Side-chain replacements in a minibinder against a bacterial protein adenylyltransferase

The target is a bacterial protein adenylyltransferase, an enzyme that attaches AMP to proteins. Its site for the 94-residue binder combines a largely acidic helical face with neighbouring loops that expose hydrophobic side chains.

Target sequence: MNFDYEKNKDSDMNKDPFKEYLKESEPDKRSKGYAWSTAIGLQAVDGLKPSKYLIDTAIQNIEGKITIKEAQDIIDSYYEERPEASDGERTEEADKVSARIAGILSETAFSFSPNEYISIHRKLFQGIYKHAGKIRDYNITKKEWVLDGATVIYGSASELRATLEYDFSQEKSFSYKGLSMNDIIHHFAVFVSGLWQIHIFGEGNTRTTAVFFIKYLQSLGFSVTNDMFAENAWYFRNALVRANYTNLQKGIYETTEYLEVFLRNLLLNEKNELHNRNLHIRGLMK

Starting binder: GEVELTEDQLSPAEREFIRHVAPKAVRRGKRKAYKLYGAKHPELLNIKIRVFRNGKRLRIEYNNRFRIEVDGEERVVTLTIRFRTNEDGSLEAL

Predicted starting complex, target first:
């Protein structure tokens, strides 16, 4: 197990190939650059990396040579013609999901509802997971690097739909009027970590939650146009985990503080350092 | 084996832990009130906590008493949320 996760630091595959597009004066190119850089970066929450072919296809869309639908069709056709390319690497999943996220982020339509959350999962994973857009009916556990192999408590299979509906109803009735940015950031951290904790799907929970949350923030009028998800998706996952883990013997309590630092950089363009090692519970036990 | 503890039999660290977990239990209780009764705005009235020990492990019962509204009628219900500490100290929902 590698505490430093050094694979992502100095590799060409870890650099955001679209960073210069985020500075582009043309609004259309800048917007597409954001959508693709974020879509590609989000694959890191599950340790996935898109292919060079996906990256080259994304550039064609950003440069206006093909539409987003054409980009998605190019990727689908590539894998239809190469059934051997989809073996065990999950690169096909990363490529297809990246193109689908880029599509969703390029659209302005958004409805704050449980059905929208489920629909995003279906759109991302249709044809990839048999359970795309389906609420799981079994309990799950997942080992987390940041917890030294321990797990978070997820929603009980018997309560998932009701829990989701309740959390959405509470957020829908919440008023941001008169709150400081500190209070707003804290509220977002509690909301998004709670949504993620339910884990209503068998797989794809973190990418779905991130895409939904980005769309939600945009619908509320926040400028979410920087490279935070493109470069820090692994940190985002670990911060969600730390918001939902408590251990009596180790003296570890759940905390939104790491997620709030991420959100300050995302929403306020602060430049706080984000170090995954600082979130890892083994470091705290020292 | 399992023995119910009084507050005086808990260490200061154990009491702090049980207090820290209470908001999690309340949140789960409110979700459960919605599931069972359709209650969108359950109001917490009080929590009664029972703690049981088996070796190094604690089993903690949070008995959340809520005021709810169902079909325009006020009701009071108690919704129990249970946790257990594992031998490694992690928290488990029951």

All structures and outcomes here come from a structure prediction model, and none has been measured experimentally. The binder meets the target mainly through its first helix and the region around its fourth strand. Each variant is built on, and compared with, the current lead, initially the starting binder.

T78->I leaves predicted binding about the same. Neither side chain at this third-strand position keeps contact with the target, and the replacement is not retained.

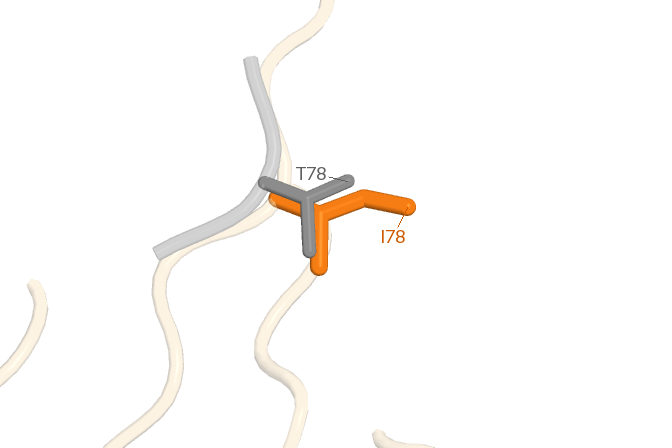
T78->I, with the old side chain gray and the new one orange; target residues, blue elsewhere, are too distant to appear. Dashes in these pictures mark polar contacts in a single prediction; the text follows the consensus of the predictions, so the two can differ.

E16->K + K30->L underperforms in silico and is dropped. Both positions lie in the first helix. K16 rests against target Y253, which the glutamate only grazed, and L30 keeps the lysine's contact with target Y166. These contacts do not explain the decline.

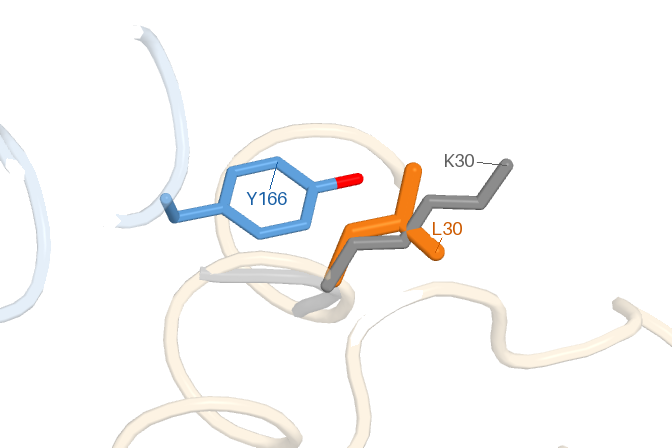
K30->L beside target Y166.

Y34->Q gives a far poorer predicted binder. The tyrosine, on the first helix, lies against target A162, E165 and Y166 and hydrogen-bonds to E165. Glutamine keeps only the Y166 contact, suggesting that a flexible amide cannot stand in for the broad ring and its hydroxyl. Y34 stays.

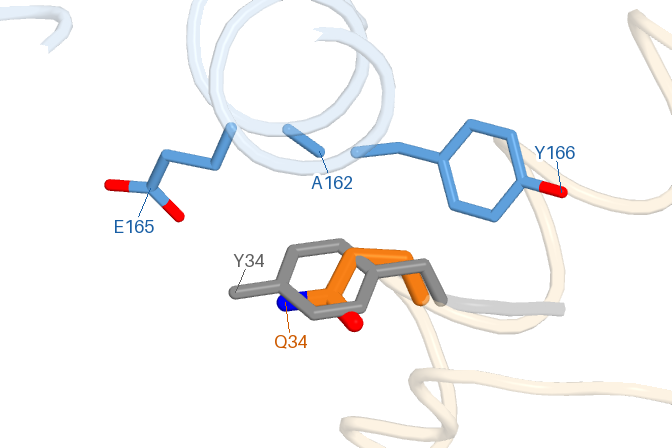
Y34->Q with target A162, E165 and Y166.

With G89->Y + S90->Y, the design underperforms badly in silico. In the current lead's fourth strand, G89 shares a backbone hydrogen bond with target L248, while S90 skims target Y245, T246 and N247. The variant cannot be placed reliably on the target and is discarded. Two bulky rings may prevent this close approach of backbones.

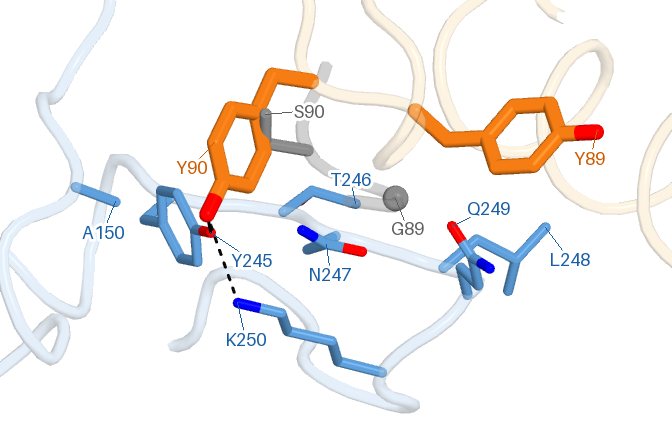
G89->Y + S90->Y with the target loop from Y245 to K250.

E14->F + A93->L is a much poorer predicted binder and is set aside. F14, in the first helix, makes fuller contact with target L248, and L93, in the fourth strand, meets target I153 as alanine did. However, binder F17 loses target N247, and binder L91 loses I153. The added bulk may displace neighbours, though neither replacement can be singled out.

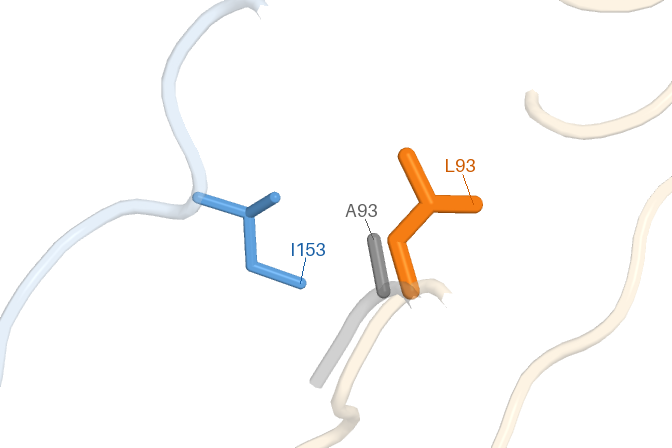
A93->L next to target I153.

E92->L underperforms in silico, so the glutamate remains. Either residue at this fourth-strand position only brushes target I153, but in the variant binder L91 loses its contact with I153. The effect may therefore be indirect.

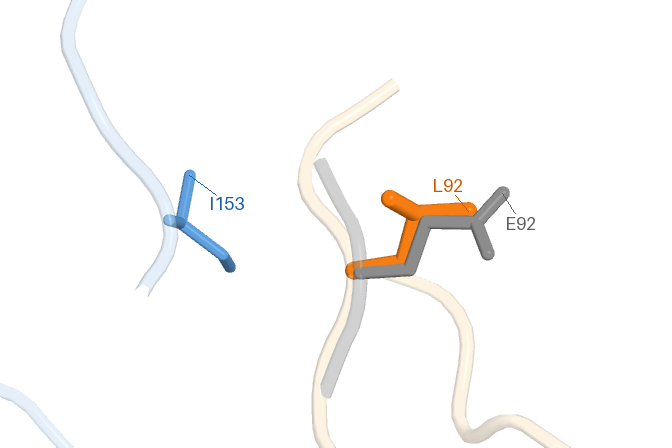
E92->L near target I153.

Y34->N + K40->S makes a far poorer predicted binder and is rejected. Binder loop position 40 still hydrogen-bonds to target Q170 through its backbone. N34, like glutamine before it, holds only target Y166, giving up A162 and E165. Binder R31 also loses its hydrogen bond to target Q197, and binder A93 leaves target I153. Given Y34->Q, the missing ring is a plausible cause, although serine's share is unknown.

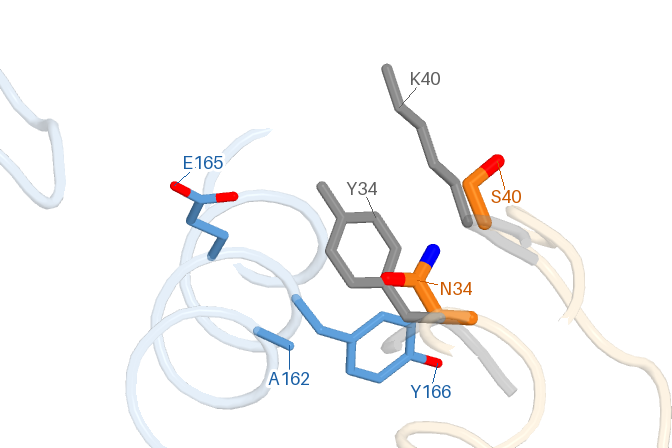
Y34->N + K40->S with target A162, E165 and Y166.

K40->L + S90->E performs about as well as the current lead in silico. The backbone bond to target Q170 survives again, and E90 now leans on and hydrogen-bonds to target Y245. Perhaps offsetting this, binder F17 loses target N247 and binder R31 loses its bond to target Q197. Neither replacement is kept.

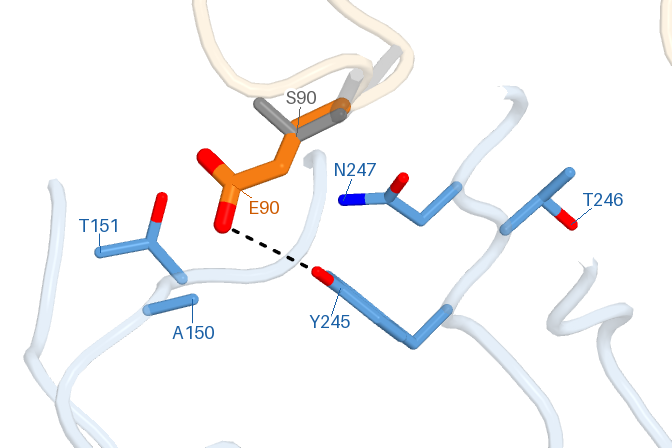
S90->E with target Y245, T246 and N247.

V21->Q + K24->H underperforms by a wide margin in silico. On the first helix, position 21 still only grazes target T246, while H24 touches and hydrogen-bonds to target E254 where lysine formed a salt bridge. Target N247 gains a bond from the binder's G89 backbone but loses binder F17. Histidine is mostly uncharged, so weaker attraction to E254 may contribute, but it is not tested alone. The pair is dropped.

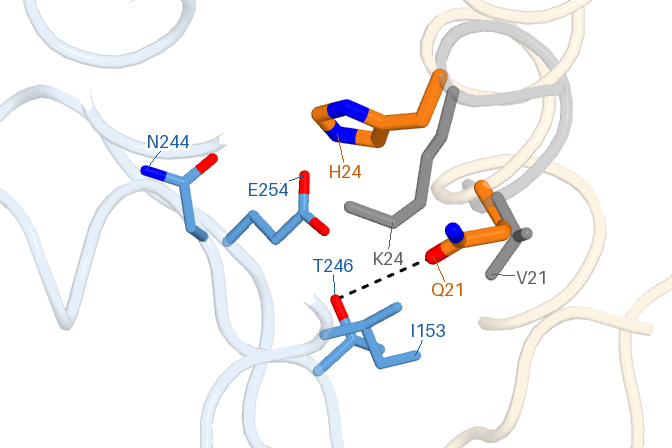
V21->Q + K24->H with target T246 and E254.

E92->D makes no appreciable difference in silico and is not adopted. Aspartate preserves the charge and the marginal contact with target I153. Set beside the leucine result, this hints that an acidic residue suits the position.

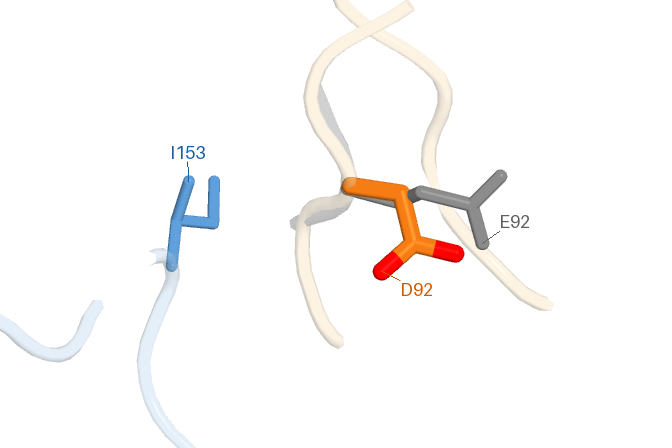
E92->D near target I153.

K35->F is a better predicted binder and becomes the current lead. This first-helix position gives up a hydrogen bond to the backbone of target S158 while staying against target E159 and A162. A rigid ring probably covers the small alanine and the glutamate's carbon chain better than a flexible lysine does.

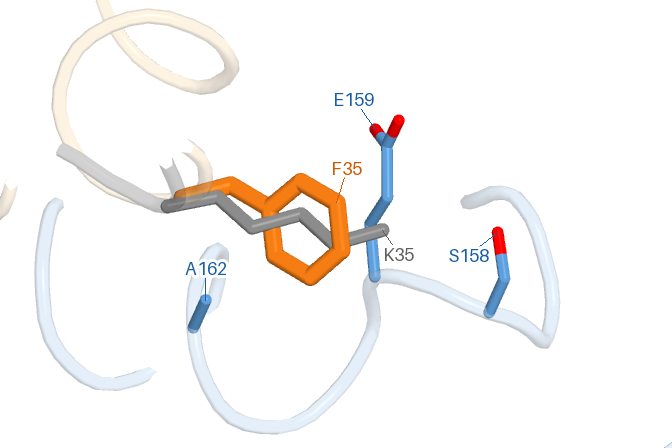
K35->F with target S158, E159 and A162.

H20->R yields a poorer predicted binder and is not kept. The histidine, in the first helix, rests on target Y253. With arginine the binder sits differently, and position 20 has no lasting contact with the target.

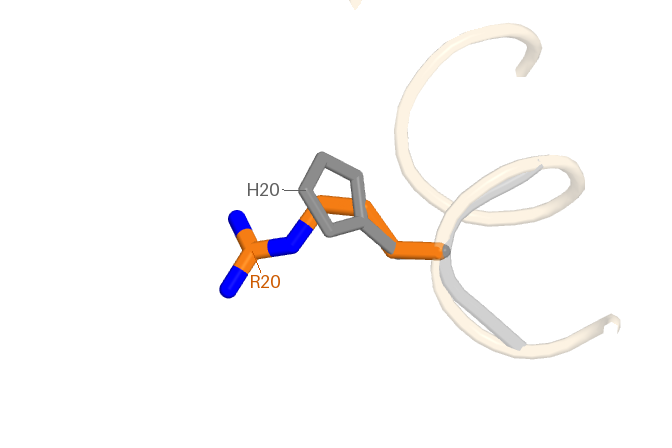
H20->R, with the old binder overlaid on the new pose and no target residue near enough to draw.

R31->L underperforms severely in silico. From the first helix, arginine lies against target T163 and Y166, forms a salt bridge with D167, and hydrogen-bonds to Q197 and the G194 backbone. Leucine keeps only the packing, and binder Y34 also loses target A162 and E165. The arginine, which stays, appears to anchor this stretch of helix through its charged tip.

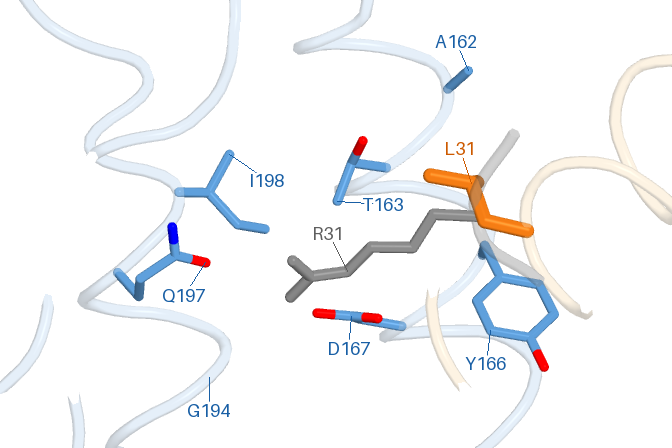
R31->L among target T163, Y166, D167, G194 and Q197.

H20->R + F35->E comes out level with the current lead in silico and is not carried forward. This time R20 does lie against target Y253. E35 keeps contact with target E159 and A162 but brings two negative charges together. A new salt bridge between binder R27 and target E254 may compensate.

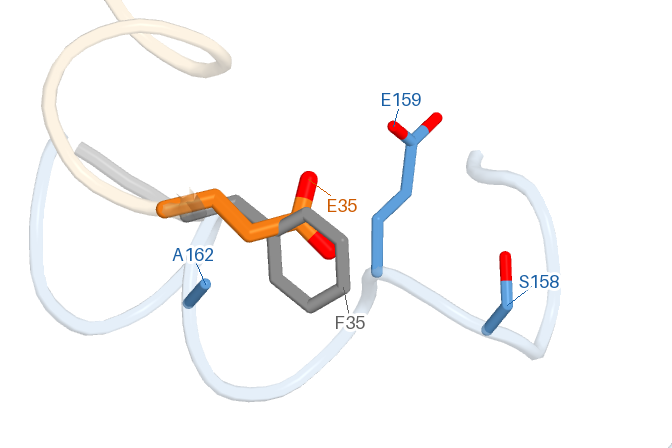
F35->E, from the paired variant, with target S158, E159 and A162.

F35->E alone is a poorer predicted binder, so F35 remains. Glutamate reaches the same target residues, E159 and A162, but probably pays for repelling E159 and for offering less nonpolar surface. Both halves of the previous pair thus underperform separately, showing that their effects do not simply add.

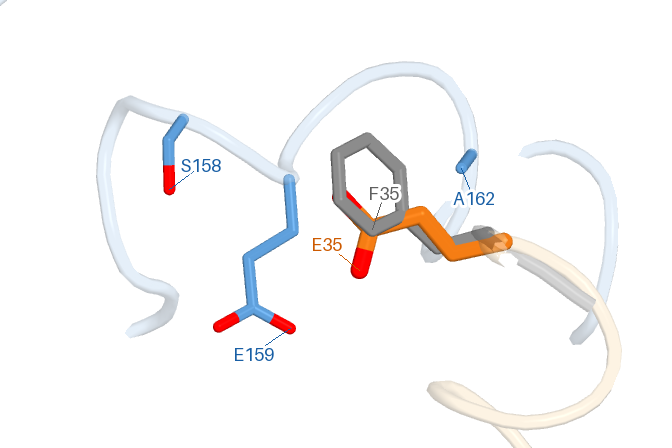
F35->E alone, with target S158, E159 and A162.

H20->R + E43->D outperforms the current lead in silico, and both replacements are kept. R20 maintains the contact with target Y253, and binder F35 now also reaches target S158. Position 43, in the first strand, has no stable target contact before or after. Since H20->R alone underperforms, D43 seems to matter in this pairing, but the contacts do not show how.

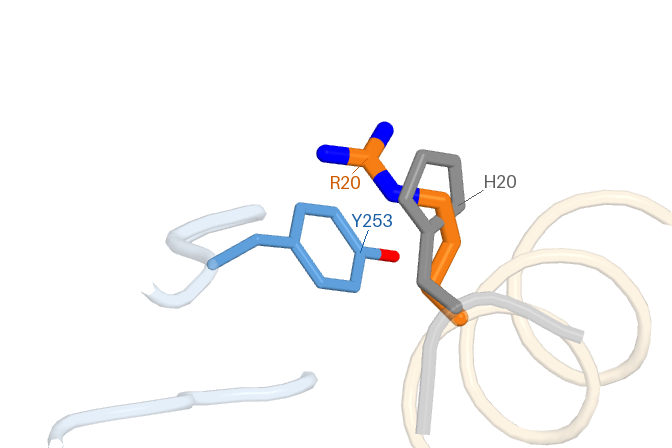
H20->R beside target Y253.

R28->F produces a better predicted binder and is adopted. The arginine, in the first helix, only skims target I153, Y154 and Q197, whereas phenylalanine settles against I153 and Q197. Binder L91 loses its own contact with I153, but the ring presumably makes a better partner for that hydrophobic side chain.

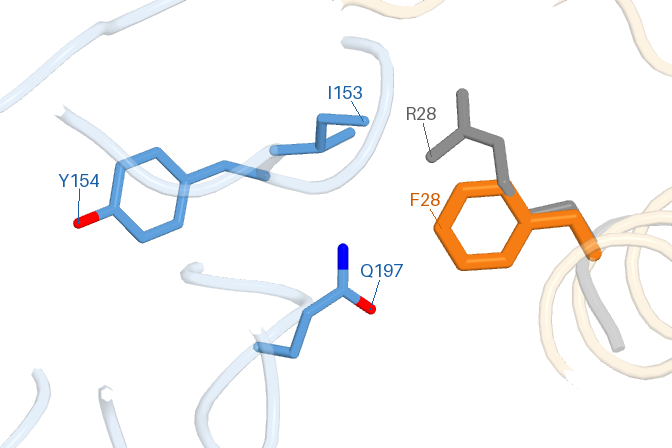
R28->F with target I153, Y154 and Q197.

The best design overall carries H20->R + R28->F + K35->F + E43->D. It is a far better predicted binder than the start, with a confidently modelled interface.

Final binder: GEVELTEDQLSPAEREFIRRVAPKAVRFGKRKAYFLYGAKHPDLLNIKIRVFRNGKRLRIEYNNRFRIEVDGEERVVTLTIRFRTNEDGSLEAL

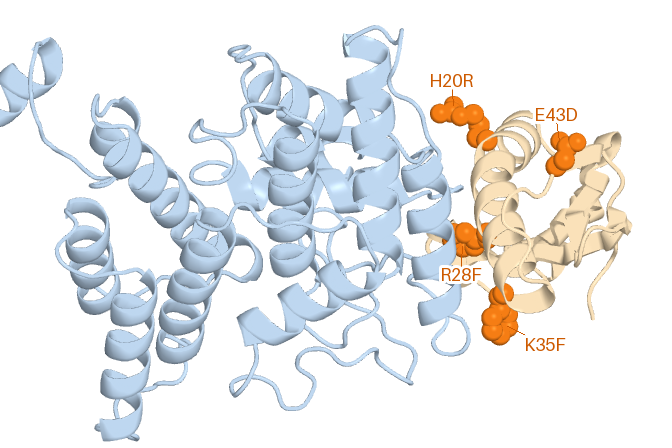
The final complex, with the target pale blue, the binder pale orange and the replaced side chains as orange spheres.

Against this target, the predictions favor a binder helix that combines positive charges with aromatic rings. Binder R31 pairs with target D167 and bonds to nearby polar groups, and binder Y34 spans target A162, E165 and Y166. Phenylalanine suits position 28, against target I153, and position 35, against target E159 and A162. In the final model, binder K24 and R27 pair with target E254, and binder K32 with target E159. Binder F17 covers target L248 and Y253, while the backbone of binder residues 87 to 89 bonds to the target loop from N247 to Q249.

The predictions disfavor leucine at binder position 31, amides at 34, leucine at 92 and, as a lone replacement, glutamate at 35. Paired variants also warn, less certainly, against removing the charge at 24 or adding bulk at 89 and 90 or at 14 and 93. Arginine at 20 is favored only in the company of D43.